# Designing a nanobody against a thioredoxin family protein

The target is a thioredoxin family protein from Alphaproteobacteria.

Target sequence: MLSACATTTAPQSHAPDAVPHAEGAIYDPSIDASAAVDAALAQAAADDKRVLLVMGANWCQDSRALASYLMEPALAAELDANFETVFVNVGLPQTGDGYNLDIAERFGVSPEGTPNVLLLNSEGELLNSQDNAVSWRNSASRTSADVLEVLQGWSAK

Starting nanobody, numbered sequentially rather than by an antibody scheme: EVQLVESGGGVVQPGGSLRLSCAASGFIFSYDLFSWVRQAPGKGPEWVSAILWGIDETYYADSVKGRFTISRDNSKNTLYLQMNSLRPEDTALYYCAKDKPNSWGWYPDISSQGTLVTVSS

Structure prediction before any mutation:
Amino acid sequence: MLSACATTTAPQSHAPDAVPHAEGAIYDPSIDASAAVDAALAQAAADDKRVLLVMGANWCQDSRALASYLMEPALAAELDANFETVFVNVGLPQTGDGYNLDIAERFGVSPEGTPNVLLLNSEGELLNSQDNAVSWRNSASRTSADVLEVLQGWSAK
Amino acid sequence: EVQLVESGGGVVQPGGSLRLSCAASGFIFSYDLFSWVRQAPGKGPEWVSAILWGIDETYYADSVKGRFTISRDNSKNTLYLQMNSLRPEDTALYYCAKDKPNSWGWYPDISSQGTLVTVSS
Repeated sequence: MLSACATTTAPQSHAPDAVPHAEGAIYDPSIDASAAVDAALAQAAADDKRVLLVMGANWCQDSRALASYLMEPALAAELDANFETVFVNVGLPQTGDGYNLDIAERFGVSPEGTPNVLLLNSEGELLNSQDNAVSWRNSASRTSADVLEVLQGWSAK
Repeated sequence: EVQLVESGGGVVQPGGSLRLSCAASGFIFSYDLFSWVRQAPGKGPEWVSAILWGIDETYYADSVKGRFTISRDNSKNTLYLQMNSLRPEDTALYYCAKDKPNSWGWYPDISSQGTLVTVSS
């Protein structure tokens, strides 16, 4: 119970079309994450949206579950309509090979596992809190309906 | 259940190279995390490198970056560690593991017995 981010043998398989960037909709380690976040903030300012920053790792079941839920058609449509969404790979921080963690620190979040979900306004202010951001470590125990409800609440001001 | 058997240890001179192999029996999933761990005499275990099997995403300790390369051959269910530019401080028992990492630094759930690498003279 200390961490929900452990490898399991029960894969979830969802294949929606709306993958924001990298091949396969998983956390892409090759992107320039800082540049992608800056671009999302600029775009959010231009179209009066919020930024949803999803920081995870491909080894992490909870990170994969969250990404899989967000690719389901209803959730992808919600993201597309109401958020500028960025997926960031954080490496393997438990063993010292973590990266991009400074991005969470930039917005006042100290990661305590993976994934972390940051809701930002277009000025880069954190809207959902440290405690909420790190609570997404339990994403595999949520349902896609629960996640959609959160997104709808976050988009409805 | 996965079982792991490693091989390839030996004695080499500083600056030399070795390739370690780790044969896995059992079913491997794409997101299974496999690693190399080493333990020098009188010291605790030190994580060296890891790979996500199916997506080929790799991780390295700072002490080995640029010198060691982890890889796998899916057709042989075999994990490799190519060790180049070896130094005396790389002397250790090396073993492979299938890990369950968590926020507190998790070491192997399933591991091999180990193969000795000695870098000397």

All structures and binding outcomes here are computed predictions, not assay results.

## 1. S30Y and P101V

Binder S30 has no steady contact, while P101 rests against target W59 and L92. Do S30Y and P101V strengthen binding?

Yes, predicted binding strengthens, and both carry forward. In a shifted pose, V101 keeps those partners, adds target Q94 and makes a backbone hydrogen bond to target T7. Y30 grazes target E23 and G24. Removing proline frees a backbone NH, which may help, but neither replacement is isolated.

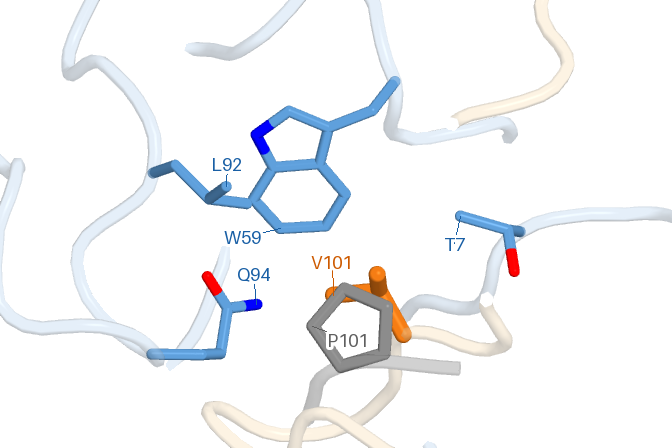
P101V near target T7, W59, L92 and Q94, with the old side chain gray, the new orange and target residues blue. These views use one predicted model apiece and draw its polar contacts as dashes; some don't hold up in repeat predictions, and the text doesn't count them.

## 2. Y30R, A50L and Y59K

Binder Y30 grazes target E23 and G24, A50 brushes target L92, and Y59 lies against target G91, L92 and D97. Would Y30R, A50L and Y59K mature affinity?

No, predicted affinity erodes sharply. The variant cannot be placed reliably, so its contacts are unknown. Lysine may serve target L92 poorly compared with an aromatic ring, or leucine may crowd it.

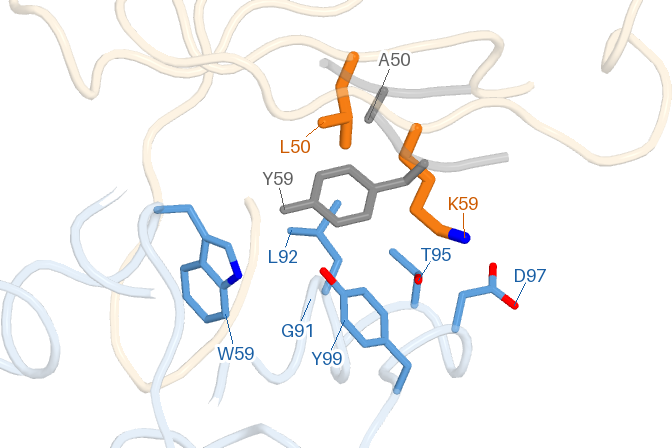
Y59K and A50L near target G91, L92 and D97.

## 3. E57D, Y59W and D109Y

Binder E57 touches target P29 and hydrogen-bonds to target N58 and N89. Y59 covers target G91, L92 and D97, while D109 has no steady partner. Would E57D, Y59W and D109Y cost the binder grip?

Yes, its modelled grip loosens. D57 and the new tryptophan both engage target Y99, and Y109 finds no partner. The bonds to target N58 and N89 disappear, as does binder Y60's backbone bond to target D97. Aspartate may be too short to reach the asparagines.

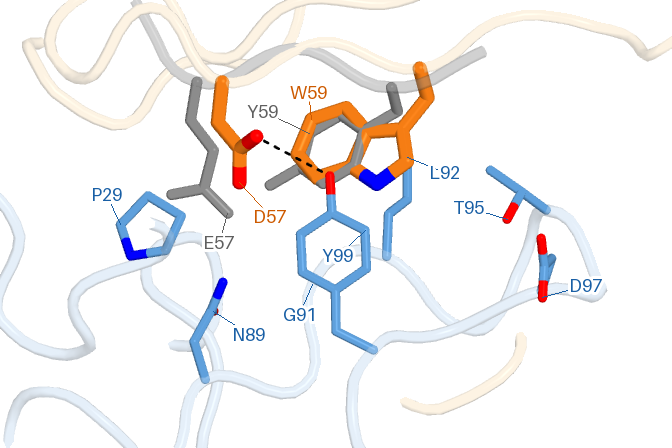
Y59W and E57D near target N89, L92, D97 and Y99.

## 4. D99R and S103Q

Binder D99 makes no lasting contact, while S103 touches target S3 and pairs backbones with target C5. What is the best estimate for D99R with S103Q: stronger, weaker or preserved binding?

Much weaker, by this estimate, with no dependable bound arrangement. Reversing a charge could disturb the binder's loop, or glutamine could be too bulky.

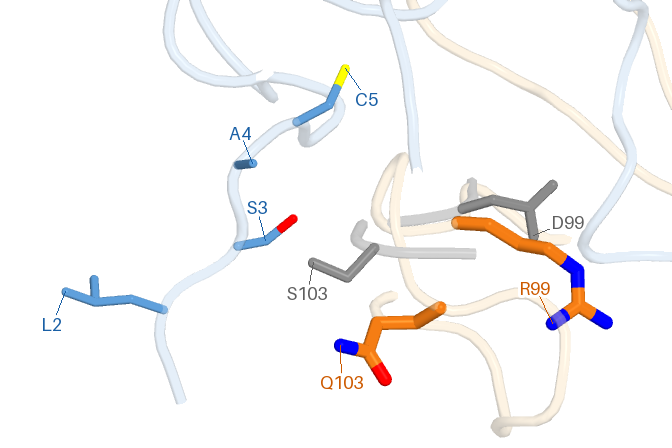
S103Q and D99R laid onto the earlier design's pose, near target L2, S3, A4 and C5.

## 5. F29Y

Binder F29 only skims target R64. Should we expect F29Y to leave binding intact, or change it?

Predicted binding changes for the better, and F29Y joins the best design so far. Y29 lies against target S13 and H14 and hydrogen-bonds to the H14 backbone. Binder Y30 and Y31 also gain contacts with target G24. The added hydroxyl plausibly anchors this loop.

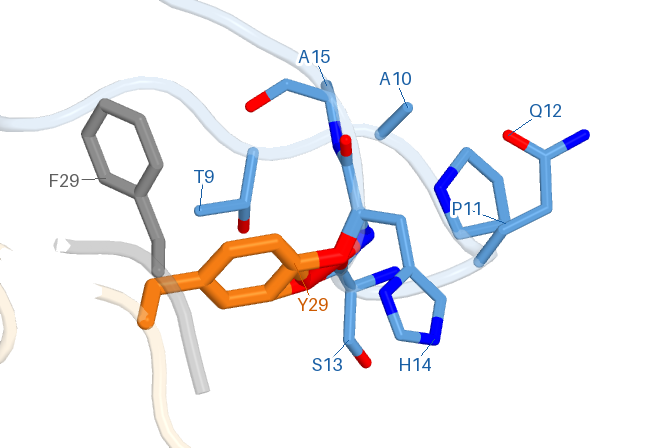
F29Y near target Q12, S13, H14 and A15.

## 6. Y30R and W106F

Binder Y30 now rests on target E23 and G24, bonding to the G24 backbone, and W106 meets target T95. Do Y30R and W106F strengthen binding?

No, predicted binding weakens. The pose shifts, R30 only brushes those partners, and binder N102 loses its backbone bond to target Q94. F106 touches target Q94 and T95. A positive charge near target E23 may not make up for the lost ring, though either replacement could be responsible.

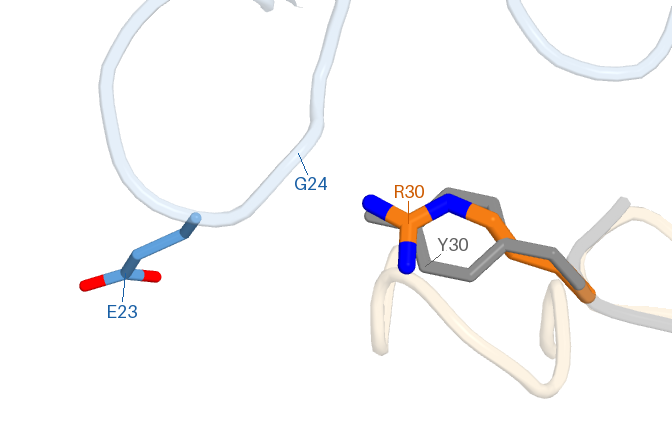
Y30R beside target E23 and G24.

## 7. E57A

Binder E57 touches target P29 and hydrogen-bonds to target N58 and N89. Would E57A count as affinity-maturing?

No, computed affinity falls steeply, and no trustworthy pose emerges. This lone replacement shows that the glutamate matters, probably because its carboxylate accepts hydrogen bonds from the asparagines, as alanine's methyl cannot.

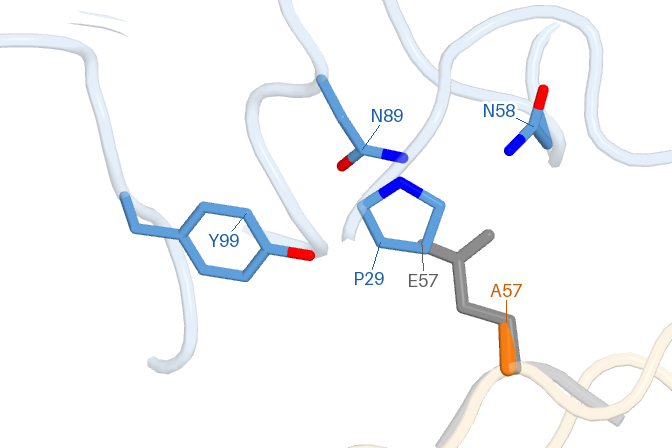
E57A laid onto the earlier design's pose, near target P29, N58, N89 and Y99.

## 8. F27N and E57H

Binder F27 has no steady partner, while E57 bridges target N58 and N89. If made, would a variant with F27N and E57H lose grip?

Yes, its predicted grip loosens greatly, and its placement is uncertain. Histidine can hydrogen-bond but lacks glutamate's shape and negative charge, which may explain the loss. F27N could also unsettle its own loop.

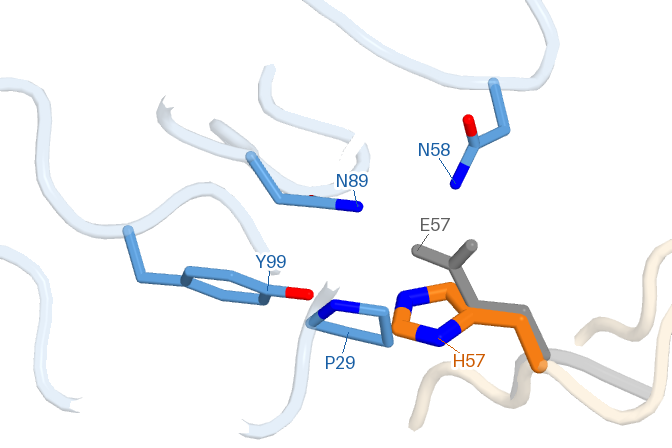
E57H laid onto the earlier design's pose, near target P29, N58, N89 and Y99.

## 9. Y59F, W104Y and G105H

Binder Y59 covers target G91, L92 and D97, W104 touches target M1, and G105 grazes target Q94. Are Y59F, W104Y and G105H estimated to strengthen, weaken or preserve binding?

They strengthen it, by this estimate, and all carry forward. F59 keeps the same partners, Y104 meets target E112 and R137 and hydrogen-bonds to the latter, and H105 reaches target A4. The new loop contacts are a likely source of the gain, though no replacement is isolated.

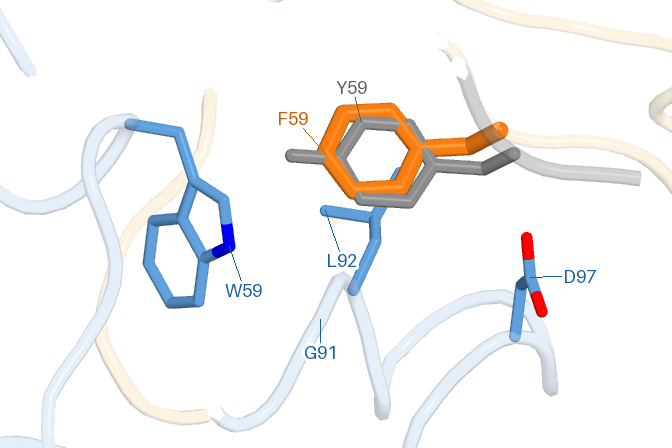
Y59F near target W59, G91, L92 and D97.

## 10. L52I, W106F and Y107T

Binder L52 sits against target N58 and W59, W106 against target T95, and Y107 against target A4. Should L52I, W106F and Y107T leave binding intact?

No, predicted binding changes for the worse. I52 keeps its partners and F106 adds target L92, but T107 loses contact. The pose shifts, separating binder Y29 from target H14. Shrinking the aromatic side chains may remove support for the earlier arrangement.

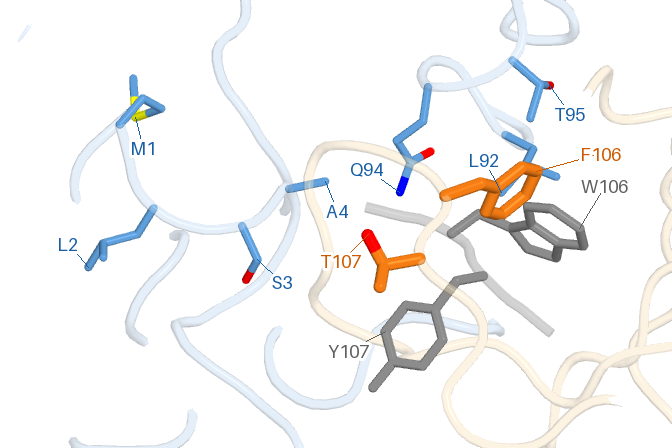
W106F and Y107T near target A4, L92 and T95.

## 11. H105G and W106F

Binder H105 contacts target A4, and W106 contacts target T95. Do H105G and W106F make binding stronger?

No, modelled binding gets weaker. G105 gives up target A4 and only skims target Q94, while binder N102 loses its bond to Q94. F106 again adds target L92, apparently too little compensation for a smaller, possibly floppier loop surface.

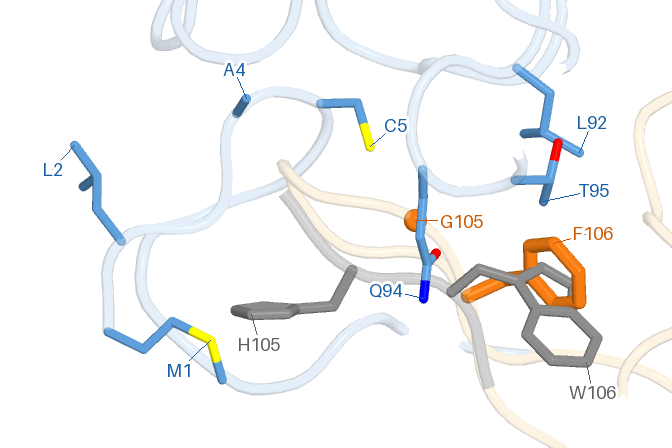
W106F and H105G near target A4, L92, Q94 and T95.

## 12. Y29W, N102H and W106F

Binder Y29 lies along target H14, A15 and P16, N102's backbone bonds to target Q94, and W106 meets target T95. Would Y29W, N102H and W106F mature affinity?

No, predicted affinity erodes severely. In a shifted pose, W29 moves to target D17 and R64, H102 bonds to target Q61, and F106 only brushes target Q94. These new contacts seem poor substitutes for the old.

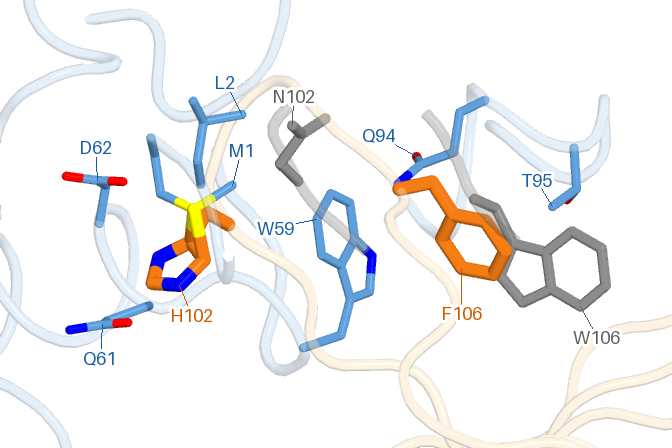
N102H and W106F near target Q61, Q94 and T95.

## 13. Y30E, L52I and W106F

Binder Y30 engages target E23 and G24, L52 meets target N58 and W59, and W106 meets target T95. Would Y30E, L52I and W106F loosen the grip?

Yes, the computed grip loosens. The pose shifts and E30 has no lasting contact, perhaps repelled by target E23. I52 keeps its partners and F106 adds target L92, but both also appear in variant 10, so E30 cannot take all the blame.

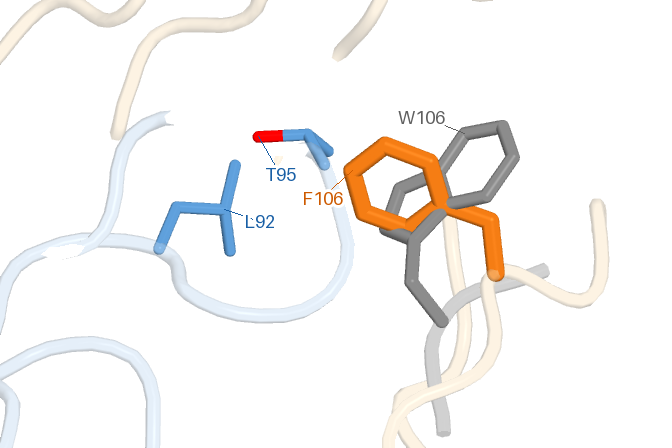
W106F near target L92 and T95, with the old binder laid onto the new pose.

## 14. Y30Q, K98N and Y104Q

Binder Y30 engages target E23 and G24, K98 touches target H14, and Y104 holds target E112 and R137. What is the best estimate for Y30Q, K98N and Y104Q?

Binding is predicted to weaken. The pose shifts, Q30 bonds to the target A22 backbone, N98 loses contact, and Q104 only grazes target Q94, G113 and R137. Flexible amides probably cannot supply the broad surfaces that tyrosines offer.

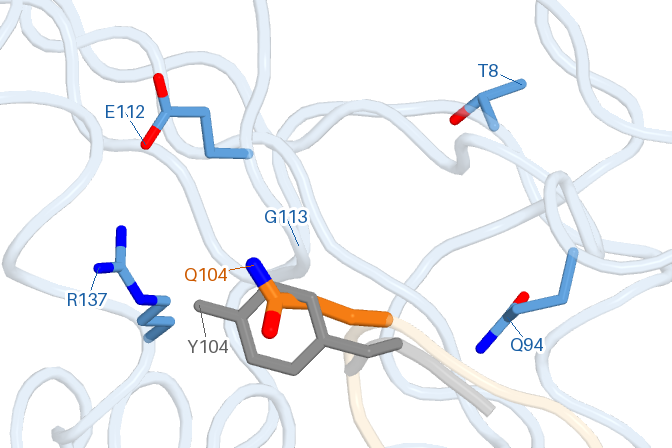
Y104Q near target Q94, E112, G113 and R137.

## 15. F59Y and W106F

Binder F59 covers target G91, L92 and D97, and W106 meets target T95. Should we expect F59Y with W106F to leave binding intact, or change it?

Predicted binding changes greatly for the worse. Both residues keep their partners, so the contacts do not explain the drop.

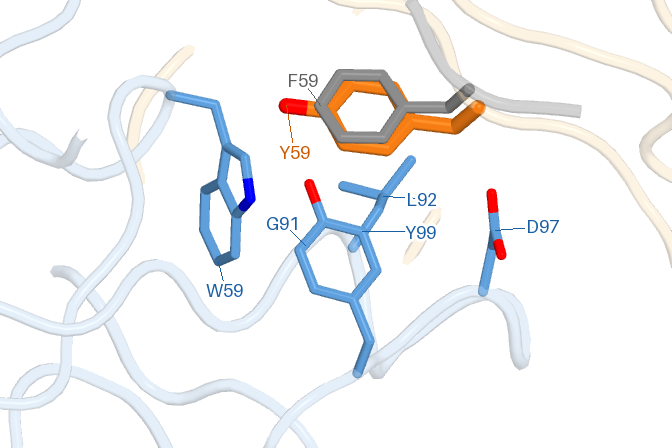
F59Y near target W59, G91, L92, D97 and Y99.

## 16. L52I and F59Y

Binder L52 meets target N58 and W59, and F59 covers target G91, L92 and D97. Do L52I and F59Y strengthen binding?

No, predicted binding stays about the same, and the best design so far is unchanged. I52 keeps its partners and Y59 adds target W59, while binder S103 loses target G113 and T114. This tolerance suggests that variant 15 suffers from W106F, or from the pairing, more than from F59Y alone.

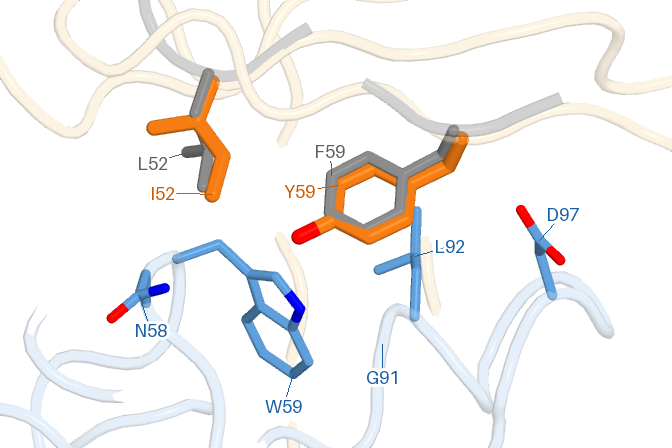
F59Y and L52I near target N58, W59, G91, L92 and D97.

## What this target wants

The overall best is variant 9, carrying F29Y, S30Y, Y59F, P101V, W104Y and G105H. It is predicted to bind far better than the start, with a confidently modelled interface.

Final sequence: EVQLVESGGGVVQPGGSLRLSCAASGFIYYYDLFSWVRQAPGKGPEWVSAILWGIDETFYADSVKGRFTISRDNSKNTLYLQMNSLRPEDTALYYCAKDKVNSYHWYPDISSQGTLVTVSS

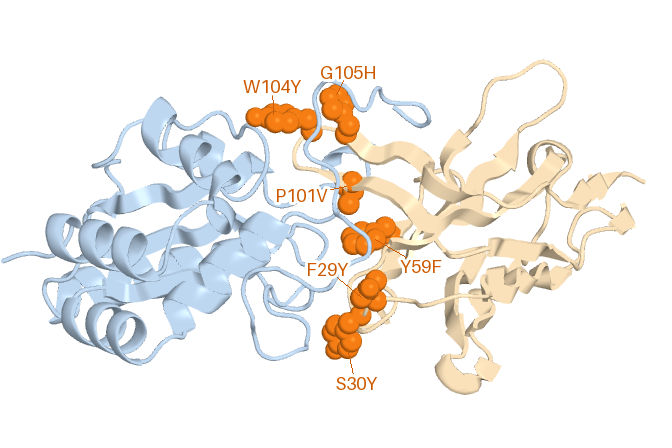
The final complex, with the target pale blue, the binder pale orange and side chains that differ from the start as orange spheres.

The predictions favor glutamate at binder position 57, bonding to target N58 and N89, and tyrosine at 29, lying along target H14 to P16. Single replacements support both.

With less certainty, they favor tyrosine at binder position 30 against target E23 and G24, phenylalanine or tyrosine at 59 over target L92, and leucine or isoleucine at 52 beside target W59. In the binder's long loop, they favor V101 against target W59, Y104 at target E112 and R137, H105 and Y107 by target A4, and W106 on target T95.

They argue against replacing binder E57 or trading the interface tyrosines for charged or smaller polar residues. They also disfavor W106F: it is never tried alone, but every variant containing it is predicted to bind worse.